# Design review of a helical minibinder against DndE

The surface covered by the binder was largely helical, a patch of leucine, isoleucine, methionine and tryptophan side chains with charged and polar residues alongside. It belonged to the DNA sulfur modification protein DndE from a Poribacteria bacterium.

Target sequence, possibly one domain of the protein: MRLNRIQISEDSRNKLSILKGRTGLLPNVLSRIGLMLSLTEANEPVLDVDTTDGSEFNRFTLMGEWDSLIIALLEERGSVNGMIKDNDTLVKYFRAHLNRGVLLLYSRVKGIEDLVNLLP

Starting binder sequence: SSRLSAARAAAERKVEEEIAKLFRRAERRREARSDDDDDDDDDDAEKLERKLMLQLLFKVREKRRQ

Modelled complex:
């Protein structure tokens, strides 16, 4: 139940709005791309970002057809490293990757052309 | 322990299953579409999303092999 609704930080919500203006892509699409970009980073994201005064979203709407894959990837990575022990830590891990992903997009993408250069 | 190895193998199989589903979905979309190179916003955005998601997926998988 908790994983079905995901809170996105206020900062991430604002950045998604800016990214929509820059790219023309919907926040759902940007969120998925950002989350995957975060999974390409070797470092674990900061889990202490719980000031979640931002918007709450239905995870299935946010992730669409990518939902099952994203959960599988998070569980594979986080369970091996002990980052996920229960539903609460899975929610935090999901949210941490999502928030970091939005930040990475925001810093790298000024327009839709920059999306082809997300990976160095 | 062998239980940890089995759990890791199960998680890896789940990821492979989801990847297989994605490729099957992509194949069905290709078969169902008729000359879909038109520049409709939804088609272009969907194509871009899939391309980027697959590129990122390959990178995530590549790092696991290394």
């Amino acid at each position: 139940m908790r994983l079905n609704r995901i809170q996105i930080s206020e900062d991430s919500r604002n950045k998604l709005s800016i990214l929509k203006g820059r790219t023309g892509l919907l926040p759902n699409v940007l969120s998925r791309i950002g989350l995957m970009l975060s999974l390409t980073e070797a470092n674990e994201p900061v889990l202490d970002v719980d000031t979640t005064d931002g918007s709450e979203f239905n995870r299935f709407t946010l992730m669409g057809e990518w939902d099952s894959l994203i959960i599988a990837l998070l569980e594979e990575r986080g369970s091996v490293n002990g980052m996920i022990k229960d539903n609460d830590t899975l929610v935090k891990y999901f949210r941490a990757h999502l928030n970091r992903g939005v930040l990475l997009l925001y810093s790298r993408v000024k327009g839709i052309e920059d999306l082809v250069n997300l990976l160095p | 322990s062998s239980r940890l190895s089995a759990a890791r193998a199960a998680a890896e199989r789940k990821v492979e299953e989801e990847i297989a589903k994605l490729f099957r979905r992509a194949e069905r979309r290709r078969e169902a579409r008729s000359d879909d190179d038109d520049d409709d916003d939804d088609d272009d955005a969907e194509k871009l999303e899939r391309k980027l998601m697959l590129q990122l997926l390959f990178k995530v998988r590549e790092k696991r092999r290394q």

The 66-residue minibinder met this surface with two helices. Helix 1 ran along the target from Glu65 to Glu76, while helix 2 lay mainly against target residues from Val29 to Thr40 and from Ile112 to Leu119. All structures and outcomes described here were computational predictions, not measurements.

## Trial 1: Glu18→His/Ala45→Tyr

Binder Glu18, in helix 1, rested on target Ser68 and Leu69, and Ala45, in helix 2, grazed target Leu25. The modelled interface deteriorated. His18 kept the same partners and Tyr45 met target Gly24 and Leu25, but binder Val15 lost target Glu76, suggesting a shift in helix 1.

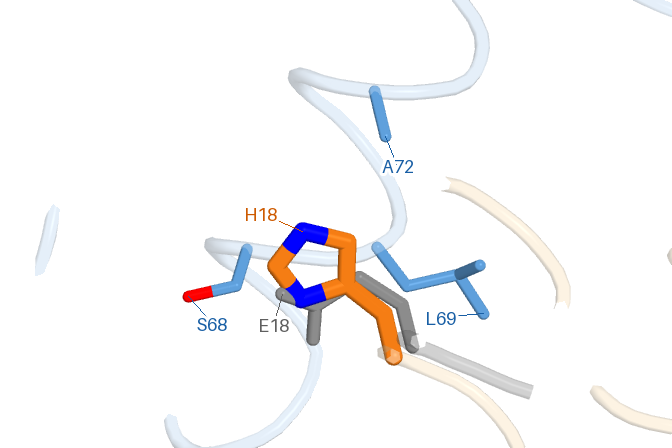
Glu18→His beside target Ser68, Leu69 and Ala72, with the old side chain gray, the new one orange and target residues blue. In every panel, a dashed line is a polar contact in that particular model; a bond that most other predictions lack is treated as absent in the text.

## Trial 2: Arg50→Ala/Leu56→Glu

In helix 2, Arg50 formed a salt bridge with target Glu65, and Leu56 nestled among target Ile33, Met36, Leu37 and Leu119. The modelled interface deteriorated sharply, and the binder could not be placed reliably. Burying a carboxylate among hydrophobic side chains was the likelier cause.

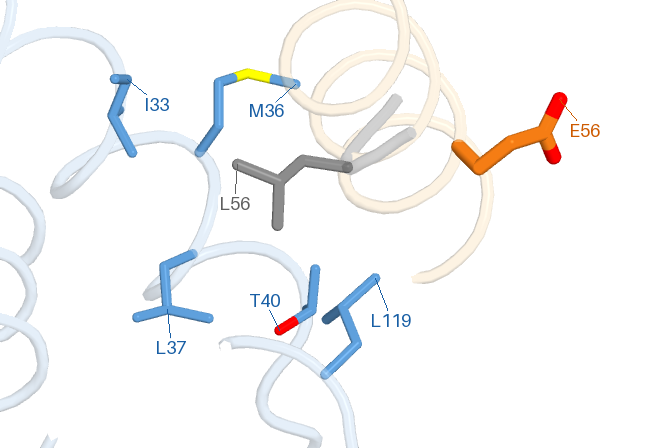
Leu56→Glu, overlaid on the earlier pose, among target Ile33, Met36, Leu37 and Leu119.

## Trial 3: Glu18→Lys/Met53→Phe

Binder Glu18 lay against target Ser68 and Leu69, while Met53, in helix 2, fitted between target Arg32, Ile33, Met36 and Trp66. A large deterioration of the modelled interface followed, leaving the binding mode uncertain. A rigid ring may not have fitted where flexible methionine did, though the charge reversal could also have contributed.

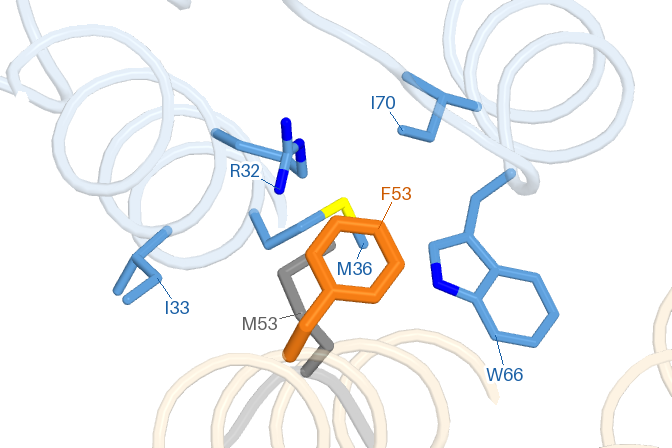
Met53→Phe among target Arg32, Ile33, Met36 and Trp66.

## Trial 4: Leu52→Glu/Leu56→Tyr

Both helix 2 leucines touched target Ile33, with Leu52 also reaching target Leu115. Replacing them made the modelled interface deteriorate severely, and no dependable arrangement emerged. Charge and bulk, added a turn apart, probably disrupted a close hydrophobic fit.

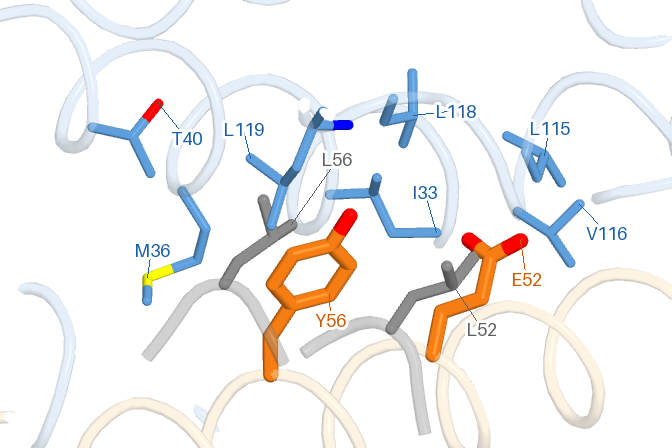
Leu52→Glu/Leu56→Tyr, overlaid on the earlier pose, near target Ile33, Met36, Leu115 and Leu119.

## Trial 5: Glu18→Met/Lys59→Gln

Binder Glu18 contacted target Ser68 and Leu69, and Lys59, in helix 2, spanned target Thr40 and Leu119. The modelled interface deteriorated. Met18 retained its neighbours and binder Leu54 gained target Trp66, but Gln59 lost target Thr40, perhaps because glutamine has a shorter reach.

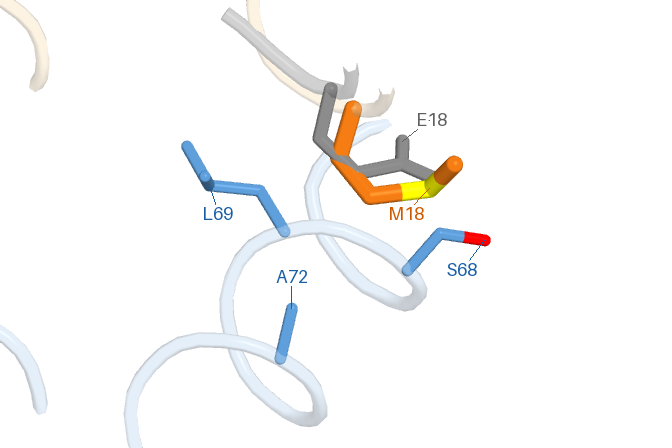
Glu18→Met beside target Ser68, Leu69 and Ala72.

## Trial 6: Val15→His/Arg61→Tyr

Val15, in helix 1, sat against target Ala72, Leu73 and Glu76, the last of which Arg61 brushed from helix 2. Here the modelled interface deteriorated greatly. His15 kept those neighbours and hydrogen-bonded to the target backbone at Ala72, while Tyr61 made no lasting contact. These contacts did not explain so large a loss.

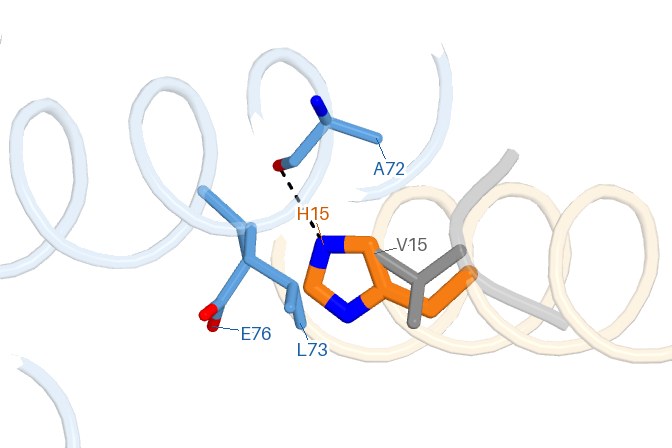
Val15→His against target Ala72, Leu73 and Glu76.

## Trial 7: Val15→Thr/Val60→Ile

Binder Val15 faced target Ala72, Leu73 and Glu76, and Val60, in helix 2, touched target Leu39 and Thr40. The modelled interface was essentially unchanged. Thr15 traded nonpolar contact for hydrogen bonds to target Glu76 and the Ala72 backbone. Ile60 added target Met36 and Leu73, while binder Leu57 lost that methionine, so gains and losses may have cancelled.

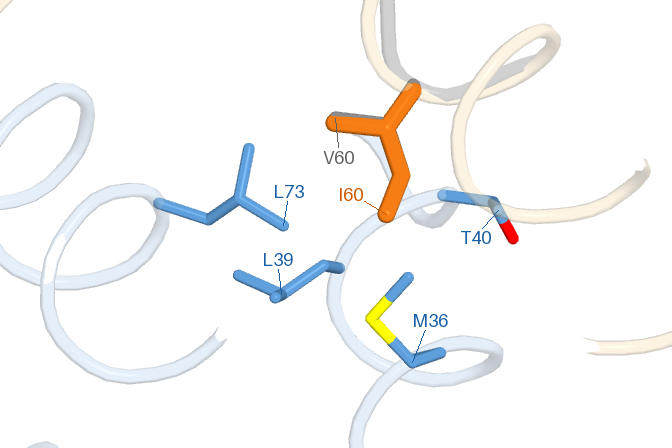
Val60→Ile among target Met36, Leu39, Thr40 and Leu73.

## Trial 8: Glu18→Val/Arg50→Gln

Binder Glu18 adjoined target Ser68 and Leu69, and binder Arg50 paired with target Glu65. With both charges removed, the modelled interface deteriorated. Val18 added target Ala72, and Gln50 exchanged the salt bridge for contact with target Trp66. Valine's low helix propensity or the lost ion pair may have been responsible.

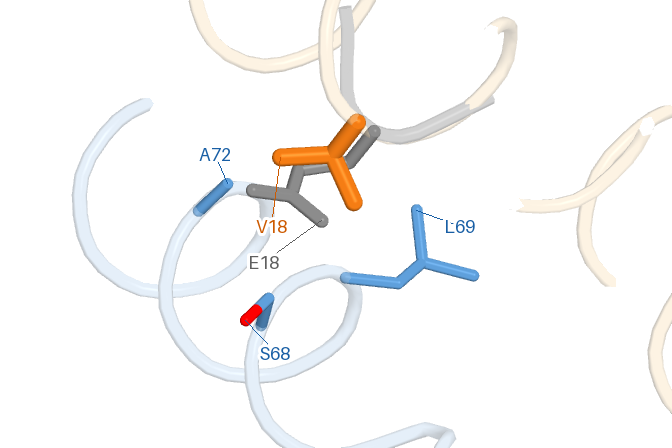
Glu18→Val beside target Ser68, Leu69 and Ala72.

## Trial 9: Arg50→Ser/Lys63→Leu

In helix 2, Arg50 bridged to target Glu65, while Lys63 leaned on target Thr40 and hydrogen-bonded to its backbone. The modelled interface held about level. Ser50 only skimmed target Trp66 and Leu63 stayed against target Thr40, suggesting that neither polar interaction was essential.

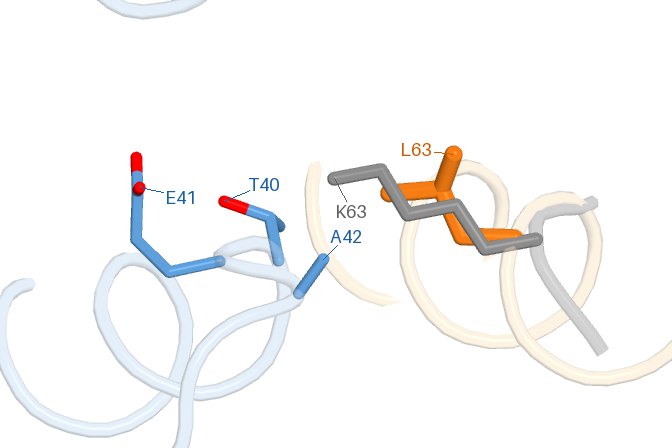
Lys63→Leu near target Thr40, Glu41 and Ala42.

## Trial 10: Arg25→Lys/Val60→Ile

Arg25, in helix 1, had faint contact with target Glu65, and binder Val60 met target Leu39 and Thr40. Little changed in the modelled interface. Lys25 remained peripheral. Ile60 again reached target Met36 and Leu73 as binder Leu57 lost the methionine, possibly just redistributing the packing.

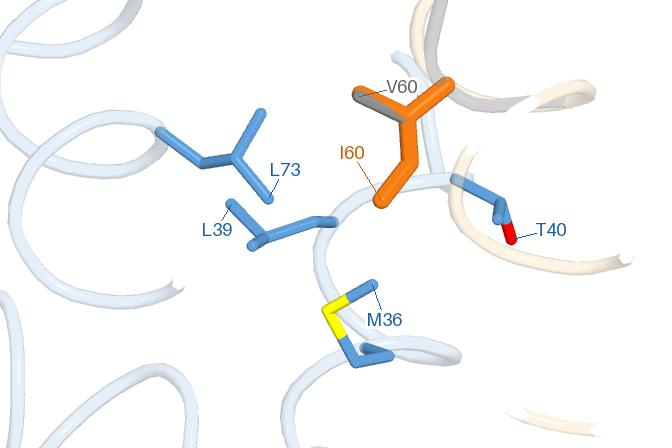
Val60→Ile with target Met36, Leu39, Thr40 and Leu73.

## Trial 11: Leu52→Asn/Met53→Gln

Binder Leu52 and Met53 together covered target Arg32, Ile33, Met36, Trp66 and Leu115. The modelled interface deteriorated drastically, with no trustworthy placement of the binder. The amides were similar in size to the residues they replaced, so lost hydrophobicity was the likely reason.

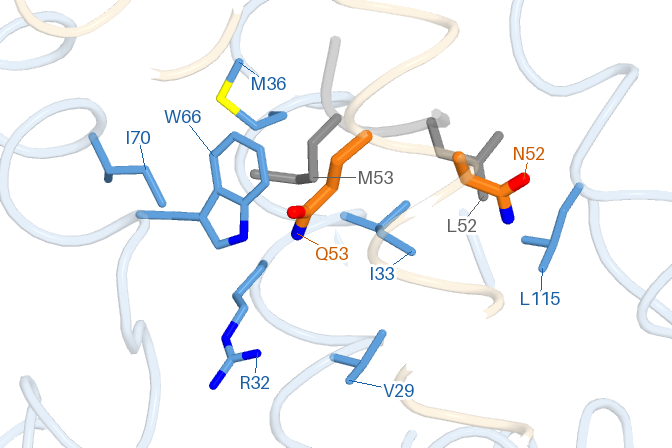
Leu52→Asn/Met53→Gln, overlaid on the earlier pose, near target Ile33, Met36, Trp66 and Leu115.

## Trial 12: Lys14→Glu/Val15→Ile

In helix 1, Lys14 grazed target Ala72, and Val15 touched target Ala72, Leu73 and Glu76. The modelled interface deteriorated. Ile15 kept its partners and binder Leu54 gained target Trp66, but Glu14 lay near target Glu75, and binder Glu46 approached target Glu65. Repulsion between like charges was a plausible cause.

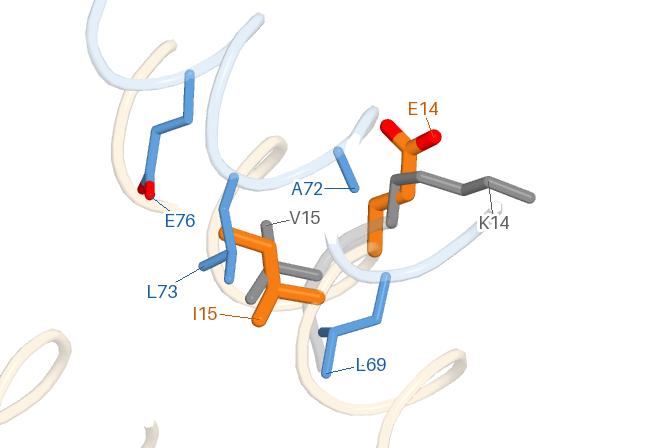
Lys14→Glu/Val15→Ile near target Leu69, Ala72, Leu73 and Glu76.

## Trial 13: Arg8→Gln/Ala11→Leu

Early in helix 1, Arg8 scarcely reached target Val80, and Ala11 rested on target Glu76. The modelled interface improved, and this became the best design so far, the first to displace the starting sequence. Gln8 settled against target Val80, Leu11 covered target Glu75 and Glu76, and binder Glu18 gained a hydrogen bond to target Ser68. Leucine probably used the glutamates' nonpolar stems, although neither replacement was tried alone.

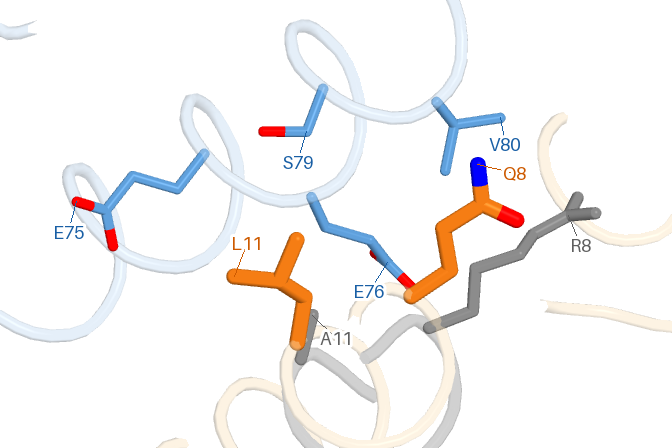
Arg8→Gln/Ala11→Leu beside target Glu75, Glu76, Ser79 and Val80.

## Trial 14: Glu49→Phe/Leu56→Gln

In helix 2, Glu49 touched target Val29, formed a salt bridge with target Arg32 and hydrogen-bonded to target Trp66. Binder Leu56 filled the hydrophobic site around target Ile33 and Leu37. The modelled interface deteriorated steeply, and the binder's position became uncertain. Phenylalanine could not reproduce those polar bonds, and glutamine probably suited the leucine site poorly.

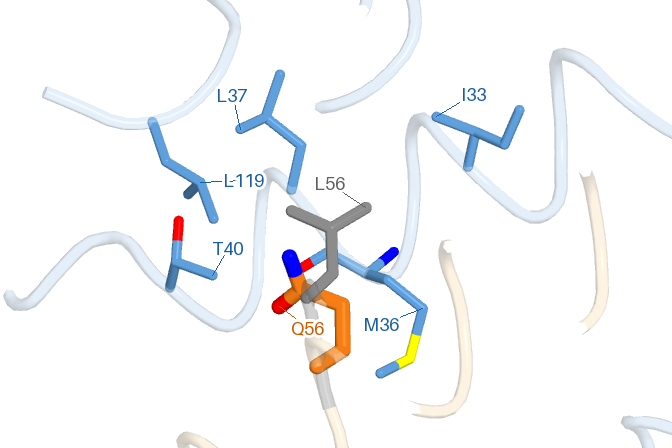
Leu56→Gln, overlaid on the earlier pose, among target Ile33, Met36, Leu37 and Leu119.

## Trial 15: Gln8→Met/Leu22→Met

In helix 1, Gln8 contacted target Val80, and Leu22 lay on target Trp66. With methionine at both positions, the modelled interface deteriorated. Met22 kept the tryptophan but Met8 hardly reached the valine, so looser packing and greater flexibility may have been costly.

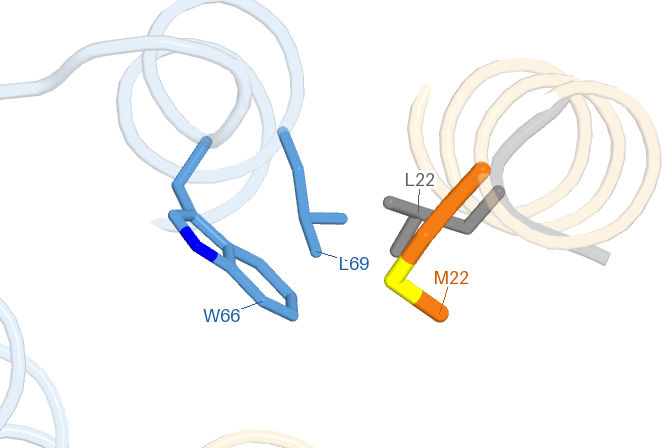
Leu22→Met beside target Trp66 and Leu69.

## Trial 16: Gln55→Asn/Lys63→Ile

In helix 2, Gln55 brushed target Leu119, and Lys63 hydrogen-bonded to the target backbone at Thr40. The modelled interface stayed much the same. Asn55 met target Leu119 and Pro120, and Ile63 touched the threonine without the bond. Binder Leu52 gained target Ile33 and Leu119, whereas binder Leu56 and Lys59 lost contacts, apparently an even exchange.

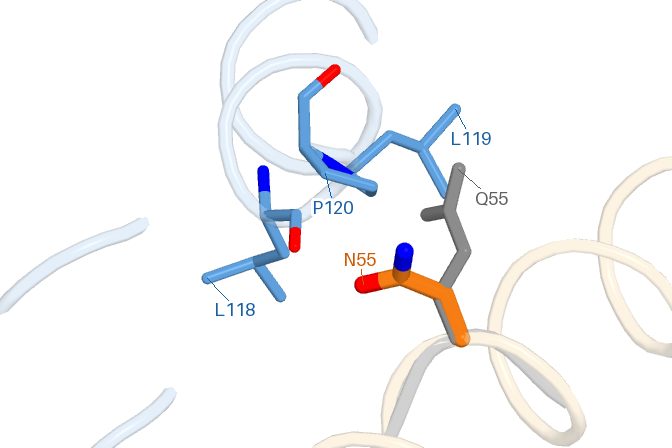
Gln55→Asn near target Leu118, Leu119 and Pro120.

## Trial 17: Gln8→Gly/Ile19→Thr

In helix 1, Gln8 leaned on target Val80, and Ile19 lightly touched target Leu69. The modelled interface deteriorated. Gly8 made no stable contact and Thr19 remained marginal. Binder Glu18 lost its hydrogen bond to target Ser68, and binder Arg61 its salt bridge to target Glu76. Both new residues favor helices less, which may have loosened helix 1.

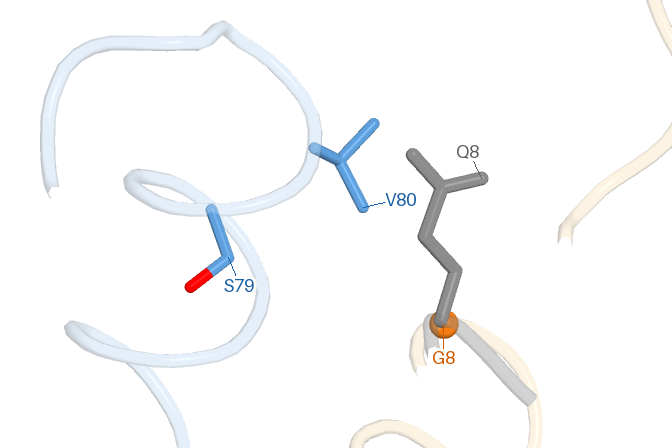
Gln8→Gly beside target Ser79 and Val80.

## Trial 18: Val60→Ile/Lys63→Leu

Binder Val60 touched target Leu39 and Thr40, and binder Lys63 bonded to that threonine's backbone. The modelled interface improved, and both replacements joined Gln8 and Leu11 in the best design so far. Ile60 extended to target Met36 and Leu73, while Leu63 kept the threonine contact without the hydrogen bond. Fuller hydrophobic packing probably helped. Each replacement had appeared in neutral trials, so the gain may have depended on their pairing or on the altered helix 1.

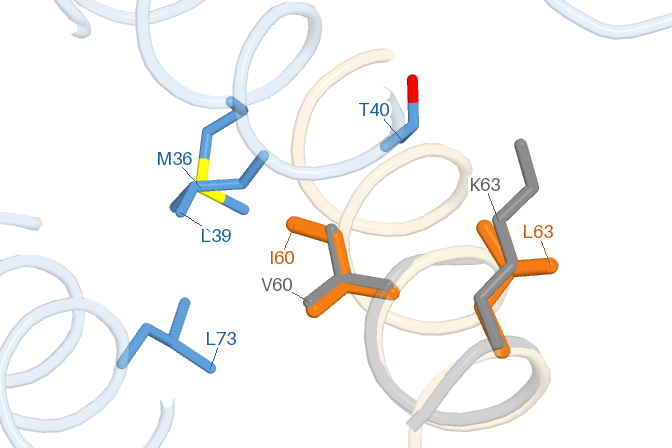
Val60→Ile/Lys63→Leu against target Met36, Leu39, Thr40 and Leu73.

## Trial 19: Lys59→Gln/Arg64→Leu

In helix 2, Lys59 lay across target Thr40 and Leu119, and Arg64 formed a salt bridge with target Glu76. The modelled interface deteriorated. Gln59 kept its partners, and Leu64 touched target Glu76 and Arg77. The missing ion pair was a likely cause, though binder Glu18 also lost its hydrogen bond and binder Leu57 lost target Met36.

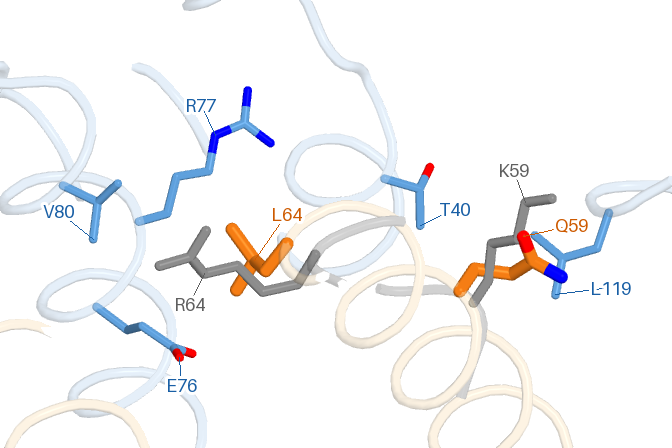
Lys59→Gln/Arg64→Leu near target Thr40, Glu76, Arg77 and Leu119.

## Arg8→Gln/Ala11→Leu/Val60→Ile/Lys63→Leu and the target's preferences

The best design overall came from trial 18. It carried these four replacements, and its interface was confidently predicted and improved on the start.

Final binder sequence: SSRLSAAQAALERKVEEEIAKLFRRAERRREARSDDDDDDDDDDAEKLERKLMLQLLFKIRELRRQ

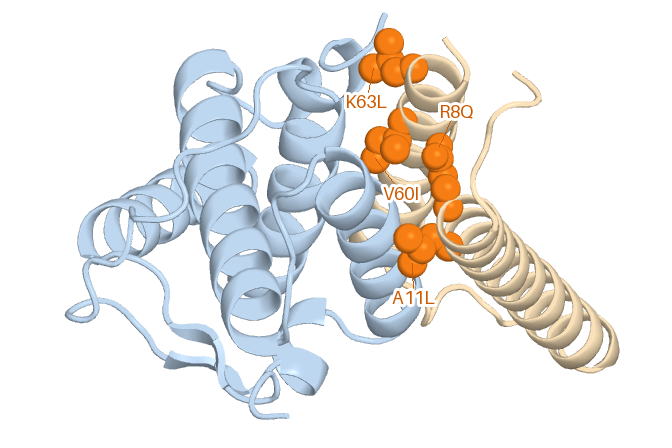
The whole final complex, with the target pale blue, the binder pale orange and side chains that differ from the start as orange spheres.

The predictions favored a hydrophobic, non-aromatic core on helix 2, with Leu52, Met53 and Leu56 covering target Ile33, Met36, Leu37 and Leu115. Every trial that put a polar, charged or aromatic residue there fared far worse, though always with a second replacement. Binder Leu57, Ile60 and Leu63 continued that face toward target Leu73 and Thr40.

On helix 1, the predictions favored glutamine at 8 together with leucine at 11, a compact side chain at 15, glutamate at 18 and leucine at 22. Around the core, they favored complementary charges, with binder Glu49 facing target Arg32 and binder Arg61 and Arg64 facing target Glu76, while the charges at binder positions 50 and 63 appeared dispensable. Besides disturbing the core, the choices they argued against were glycine or methionine at 8, histidine at 15 paired with tyrosine at 61, and added negative charge near target Glu75.